A phenylalanine on one helix of the Bacteroidota ribonuclease VapC is the landmark of this site, with several side chains of the starting nanobody gathered around it. Its threonine, lysine and arginine neighbours join the interface, as does a second patch built around a tyrosine and another phenylalanine.

Target sequence: MICLDTSVFIDYFRKKNKERTLLFQLADQRKTFLTTSITKFEVLRGATKAQQFFWETIFGRIEVLPFDDESANIAADIFQKLKSQNKLIGIPDLLIASVAIQHQLPLATLNTREFEKVNDLKLYSN

Starting nanobody: QVQLVESGGGLVQAGGSLRLSCAASGSISNIIIMGWYRQAPGKQRELVAAIGITVGTLYADSVKGRFTLSRDNAKNTVYLQMNSLKPEDTAVYYCNVISFLEYWGQGTQVTVSS

The predicted pose of the binder on its target:
Amino acid sequence: MICLDTSVFIDYFRKKNKERTLLFQLADQRKTFLTTSITKFEVLRGATKAQQFFWETIFGRIEVLPFDDESANIAADIFQKLKSQNKLIGIPDLLIASVAIQHQLPLATLNTREFEKVNDLKLYSN
Amino acid sequence: QVQLVESGGGLVQAGGSLRLSCAASGSISNIIIMGWYRQAPGKQRELVAAIGITVGTLYADSVKGRFTLSRDNAKNTVYLQMNSLKPEDTAVYYCNVISFLEYWGQGTQVTVSS
Repeated sequence: MICLDTSVFIDYFRKKNKERTLLFQLADQRKTFLTTSITKFEVLRGATKAQQFFWETIFGRIEVLPFDDESANIAADIFQKLKSQNKLIGIPDLLIASVAIQHQLPLATLNTREFEKVNDLKLYSN
Repeated sequence: QVQLVESGGGLVQAGGSLRLSCAASGSISNIIIMGWYRQAPGKQRELVAAIGITVGTLYADSVKGRFTLSRDNAKNTVYLQMNSLKPEDTAVYYCNVISFLEYWGQGTQVTVSS
């Protein structure tokens, strides 16, 4: 099972040739996906009415993991570690990482430079 | 691959009705959204109505209450019932099907005379 971050969905949406997207390649390999409620928020907040309909149809087919109390504890721990190292990342990425770590899931992302700073996070390599 | 066959367009008087159909064939098991867009001369293509497998039906505000989208799952066919037609509904109507790829019909002309 692979957790998808926001960049994977945006890449799919923006490219004309969907066959060249990471999302398509993972689906073509018959990988099982899930995502986080943070990613769902990020995708929907900028969507037009038609785009929101498309995304909600997609999110009805894949599991969306909640950000919960355990995620918050993990997120706080990651934040303190990165702050002490002067390597802070954006808050949405931090929250996404916390959910992936909580469930022991590899994260698929196109934003590897930010997420590789989180030591406890496994990045999916294609 | 998905092939789309559209039918039902034509010329109609204002206040009249038309029913468009779009039948999908080929690799249809992964279809998640079916619907209609339209494009009037000199305007951008706009959504008219769409139906998703995990959500209901979305209508453009300009057609709510006048148009009804329905789906026959056994035939993989979507129908657009267009009632109380107005001259501003004049456009080429395109069937749109989304699986992992996006597919478009050839378009069918709807002309509403006043």

All the complexes here are computer models, so every binding outcome is a prediction rather than a measurement. Numbering is sequential along each chain and follows no antibody scheme. Every swap is in the binder, and each variant is built on the best design so far.

## Variant 1: position 100

F100→L changes a CDR3 residue that rests against target F24 and A27 and hydrogen-bonds through its backbone to target Y12. The binder bearing it is predicted to outperform the starting design, so leucine stays.

L100 keeps the hydrogen bond and the F24 contact but lets go of A27. A smaller, flexible hydrophobe may fit here more comfortably than a rigid ring.

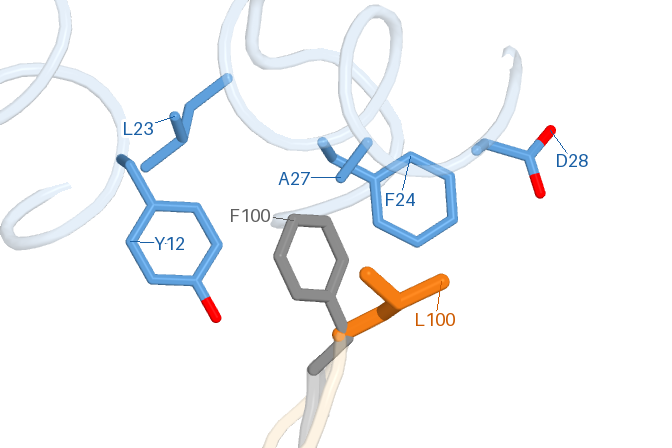
F100→L beside target Y12, F24 and A27, with the old side chain gray, the new one orange and target residues blue. Each close-up shows one of several predicted models, with close polar atoms joined by dashes; the discussion ignores those that don't recur across predictions.

## Variant 2: positions 33 and 100

I33→V/L100→S shortens two hydrophobes: I33 in CDR1 covers target F53, F54 and T57, while L100 meets target Y12 and F24. The pair likely makes a far looser binder than the best design so far.

The model cannot place this variant reliably. Stripping nonpolar surface from both aromatic patches is a plausible cause, though neither swap can be singled out.

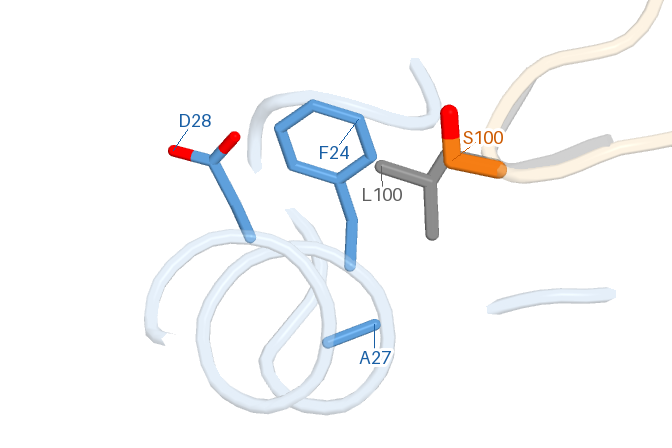
L100→S, overlaid on the earlier pose, near target F24, A27 and D28.

## Variant 3: positions 54 and 57

T54→N/T57→I alters CDR2, where binder T54 touches target G60 and hydrogen-bonds to the backbone of target T57, and the binder's own T57 grazes target F53. Introducing the pair is expected to leave binding about the same, and it is not kept.

N54 loses the hydrogen bond and only brushes G60, while I57 remains marginal. Either that bond is worth little or the swaps offset each other.

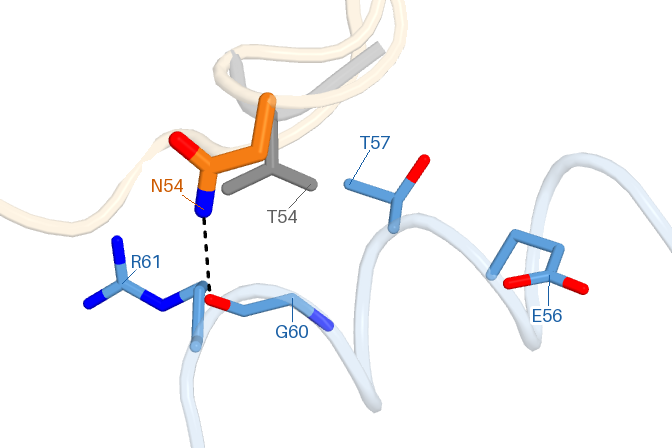
T54→N near target E56, T57, G60 and R61.

## Variant 4: positions 53 and 100

I53→L/L100→I exchanges isomers at binder I53, which leans on target R61, and at L100, next to target Y12 and F24. Against the best design so far, this variant loses on predicted affinity.

The existing contacts survive, and I100 even reaches target A27, so contacts don't explain the loss. Moving a side-chain branch may strain a loop.

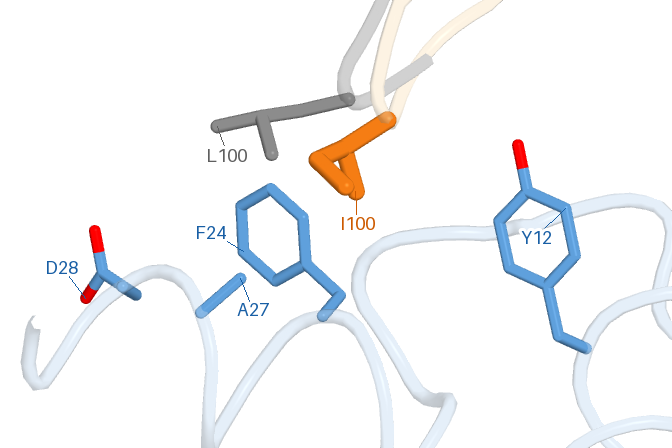
L100→I near target Y12, F24, A27 and D28.

## Variant 5: positions 30 and 32

N30→D/I32→R puts charges into CDR1, where N30 has no lasting target contact and I32 lies against target I58 and R61. The binder bearing both is predicted to fall far short of the best design so far.

No dependable complex emerges. An arginine beside R61 could bring repulsion while sacrificing hydrophobic contact, but D30 may contribute too.

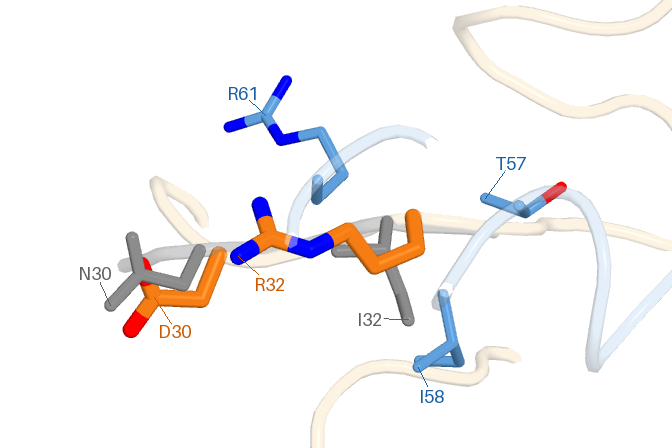
I32→R and N30→D, with target T57, I58 and R61.

## Variant 6: positions 32 and 99

I32→L/S99→T revisits that neighbour of target I58 and R61, along with a CDR3 serine that skims target Y12. These swaps likely make a tighter binder than the best design so far, and both carry forward.

L32 holds I58 without R61, and T99 still only skims Y12. Binder L100, however, gains packing against target Y12 and L23, suggesting that CDR3 settles more snugly.

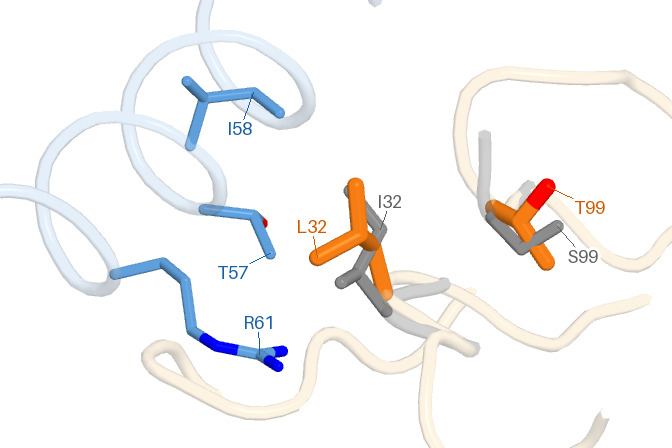
I32→L and S99→T, with target T57, I58 and R61.

## Variant 7: positions 52 and 55

G52→S/V55→Y enlarges two CDR2 residues: G52 hardly reaches target F53 and T57, while V55 contacts target F53, E56 and T57. Introducing them is predicted to raise binding over the best design so far, so both stay.

S52 now sits against F53 and T57 and hydrogen-bonds to the latter. Y55 retains F53 and E56, and binder L32 shifts from target I58 to T57. Serine plausibly fills a small gap, though tyrosine may share the credit.

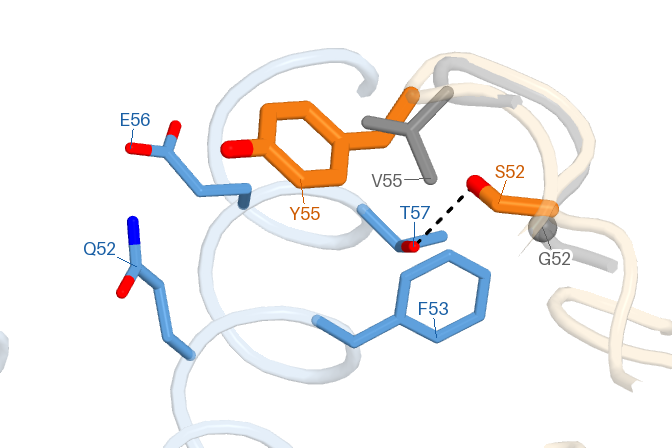
V55→Y and G52→S near target F53, E56 and T57.

## Variant 8: positions 57 and 58

T57→G/L58→I changes the binder threonine grazing target F53 and the CDR2 leucine that spans target K49 and F53. Against the best design so far, this variant loses heavily on predicted affinity.

G57 makes no stable contact, and I58 keeps only F53. Binder T54 also loses a contact with target R61, although L101 gains target K18. Isoleucine may fit K49's aliphatic stem poorly, and glycine may loosen the loop.

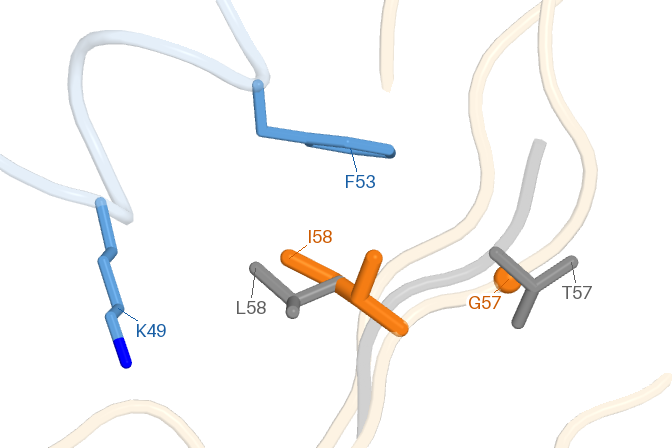
L58→I and T57→G near target K49 and F53.

## Variant 9: positions 58 and 101

L58→N/L101→F replaces the leucine on target K49 and F53 and a CDR3 leucine on target E19 and F24. The binder bearing these swaps is predicted to do much worse than the best design so far.

Its placement becomes uncertain. A polar amide probably covers F53 poorly, and the added ring could crowd F24.

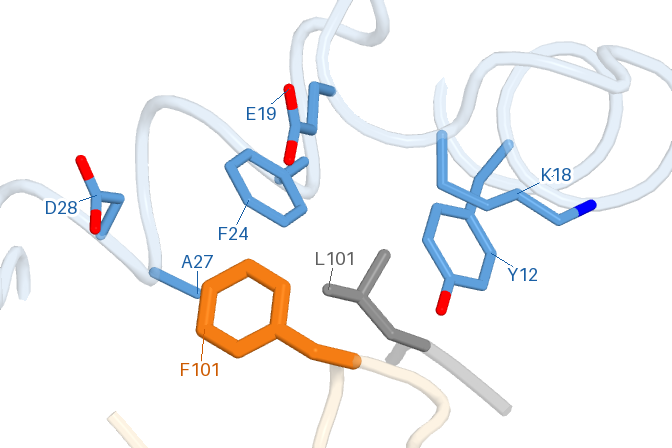
L101→F near target Y12, K18, E19 and F24.

## Variant 10: positions 54, 55 and 98

T54→Q/Y55→D/I98→K changes three binder contacts. T54 bonds to the backbone of target T57 and touches G60 and R61, Y55 lies on target F53 and E56, and I98 in CDR3 meets target F54. The trio likely makes a tighter binder than the best design so far, and all three are kept.

Q54 preserves the backbone bond and nestles against T57. Yet D55 has no persistent contact, K98 only brushes F54, and binder S52 loses its hydrogen bond. The contacts don't account for this gain.

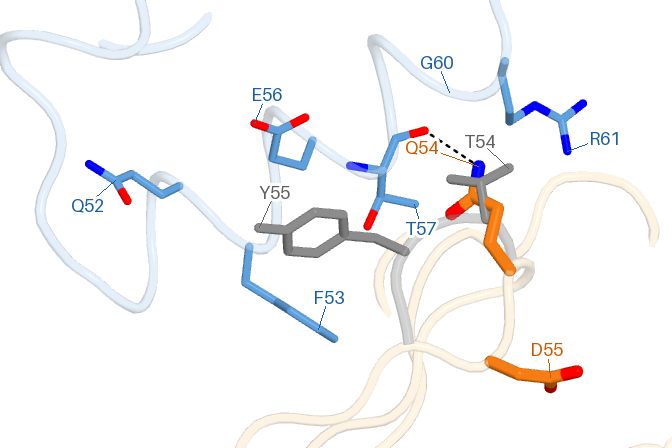
T54→Q and Y55→D near target F53, E56, T57 and R61.

## Variant 11: positions 32, 51 and 59

L32→I/I51→L/Y59→L involves binder L32, by now resting on target R61, plus two CDR2 residues: I51, just within reach of target F53, and Y59, with no regular contact. Introducing them is predicted to lower binding sharply from the best design so far.

I32 contacts target F54, T57 and I58, while L51 and L59 merely graze F53 and K49 respectively. Binder I33 loses target T57, so I32 may be displacing its neighbour, though the other swaps could disturb CDR2.

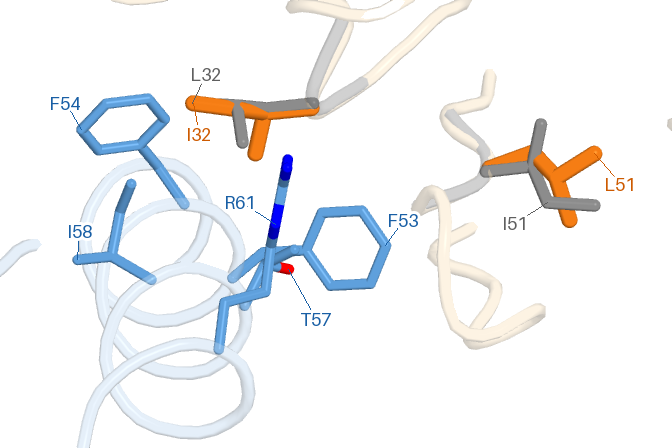
L32→I and I51→L near target F53, F54, T57, I58 and R61.

## Variant 12: position 52

S52→L changes only the serine tucked against target F53 and T57. Against the best design so far, this variant loses badly on predicted affinity.

The model finds no convincing way to dock it. Since glycine and serine are both accommodated, leucine is probably too bulky for this space.

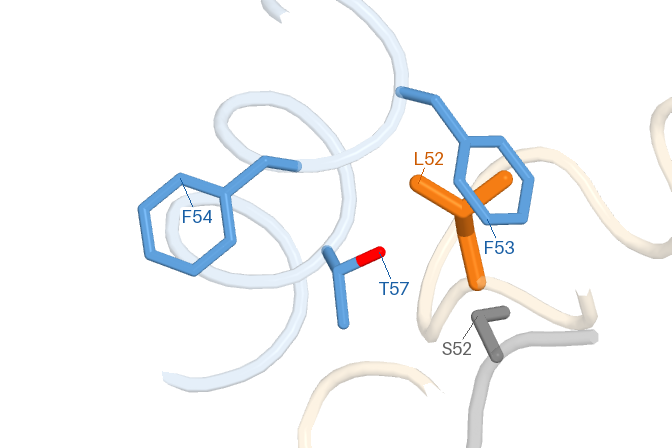
S52→L, overlaid on the earlier pose, near target F53, F54 and T57.

## Variant 13: positions 53 and 101

I53→T/L101→T puts threonines in place of the hydrophobes on target R61 and on target E19 and F24. The binder bearing them is predicted to underperform the best design so far.

T53 scarcely reaches target T57 and R61, and T101 keeps only F24. Binder I31 gains a backbone hydrogen bond to R61, apparently too little to repay the lost packing.

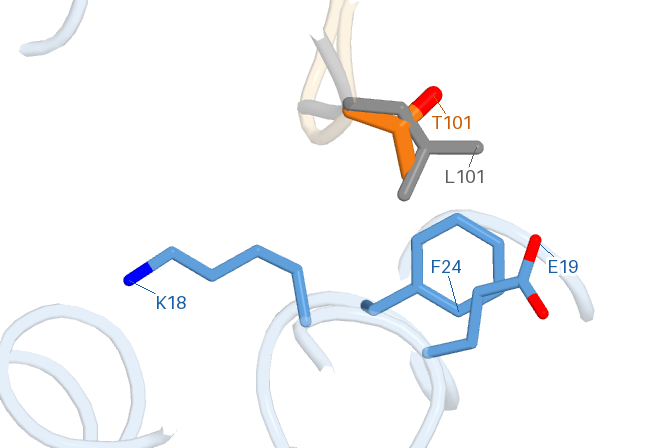
L101→T near target K18, E19 and F24.

## Variant 14: positions 53, 57 and 58

I53→L/T57→I/L58→I reshapes CDR2, where I53 meets target R61, T57 skims target F53, and L58 bridges target K49 and F53. The combination likely makes a looser binder than the best design so far.

L53 moves from R61 to target T57, binder I57 stays peripheral, and I58 again misses K49. Since T57→I appeared in a neutral pair earlier, the other swaps are the likelier causes.

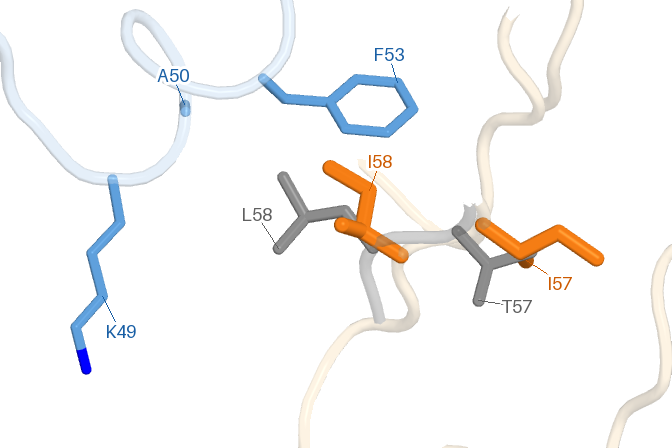
L58→I and T57→I near target K49, A50 and F53.

## Variant 15: positions 57 and 58

T57→D/L58→V alters the binder's light touch on target F53 and its bridge between target K49 and F53. Introducing the pair is predicted to drop binding far below the best design so far.

No trustworthy pose results. Valine may be too short to span both residues, and a charge beside F53 could add a penalty.

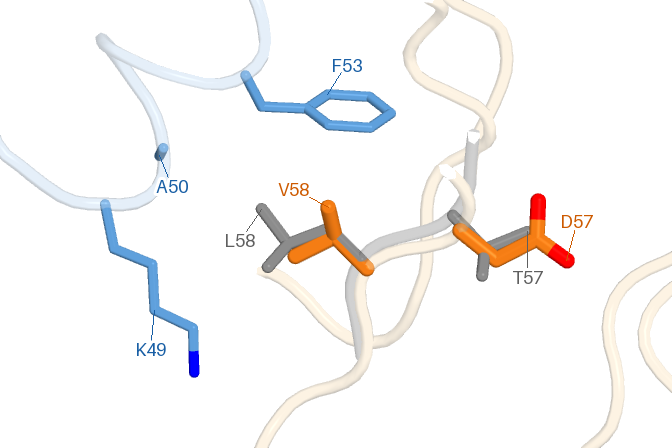
L58→V and T57→D, overlaid on the earlier pose, near target K49, A50 and F53.

## Variant 16: position 59

Y59→V replaces a binder tyrosine with no consistent target contact. Against the best design so far, this variant roughly ties on predicted affinity and is not kept.

V59 also stays clear of the target, which probably explains the indifference.

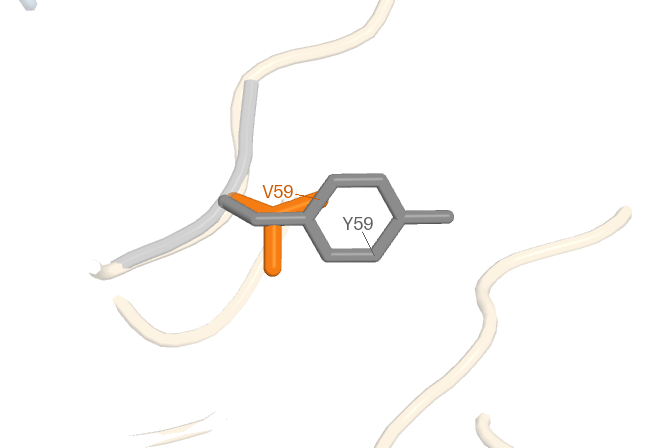
Y59→V, with no target residue close enough to be drawn.

## What the predictions favor

The overall best is variant 10, carrying I32→L/G52→S/T54→Q/V55→D/I98→K/S99→T/F100→L. It has a confidently modelled interface and is predicted to bind far better than the start.

Final nanobody: QVQLVESGGGLVQAGGSLRLSCAASGSISNILIMGWYRQAPGKQRELVAAISIQDGTLYADSVKGRFTLSRDNAKNTVYLQMNSLKPEDTAVYYCNVKTLLEYWGQGTQVTVSS

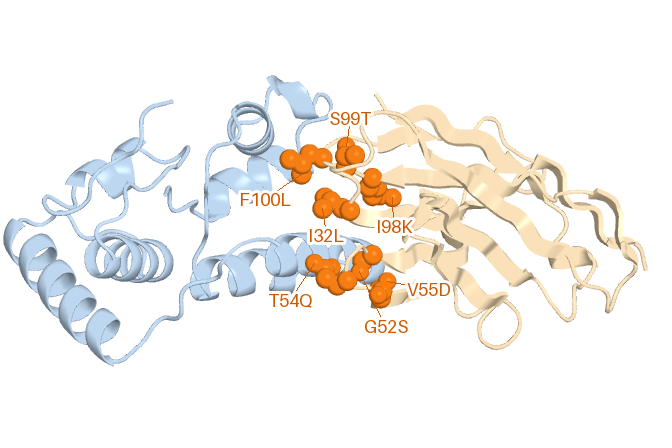
The final complex, with the target pale blue, the binder pale orange and side chains that differ from the start as orange spheres.

The predictions favor hydrophobic cover on both aromatic patches. Around target F53, that means binder I33, A50 and L58, with a small residue such as serine at 52. Binder L32 and I53 lie against target R61, and Q54 offers a hydrogen bond to the backbone of target T57. At the other patch, leucines at 100 and 101 cover target F24, with L100 also bonding through its backbone to target Y12.

Single swaps give the firmest predicted lessons: prefer leucine to phenylalanine at binder position 100, avoid bulk at 52, and expect some freedom at 59. Combined swaps suggest keeping L58, since every variant replacing it fares worse, and avoiding arginine at 32 or small polar residues at 53, 100 and 101. Charge appears tolerable at 55 and 98, where the final side chains make little contact with the target.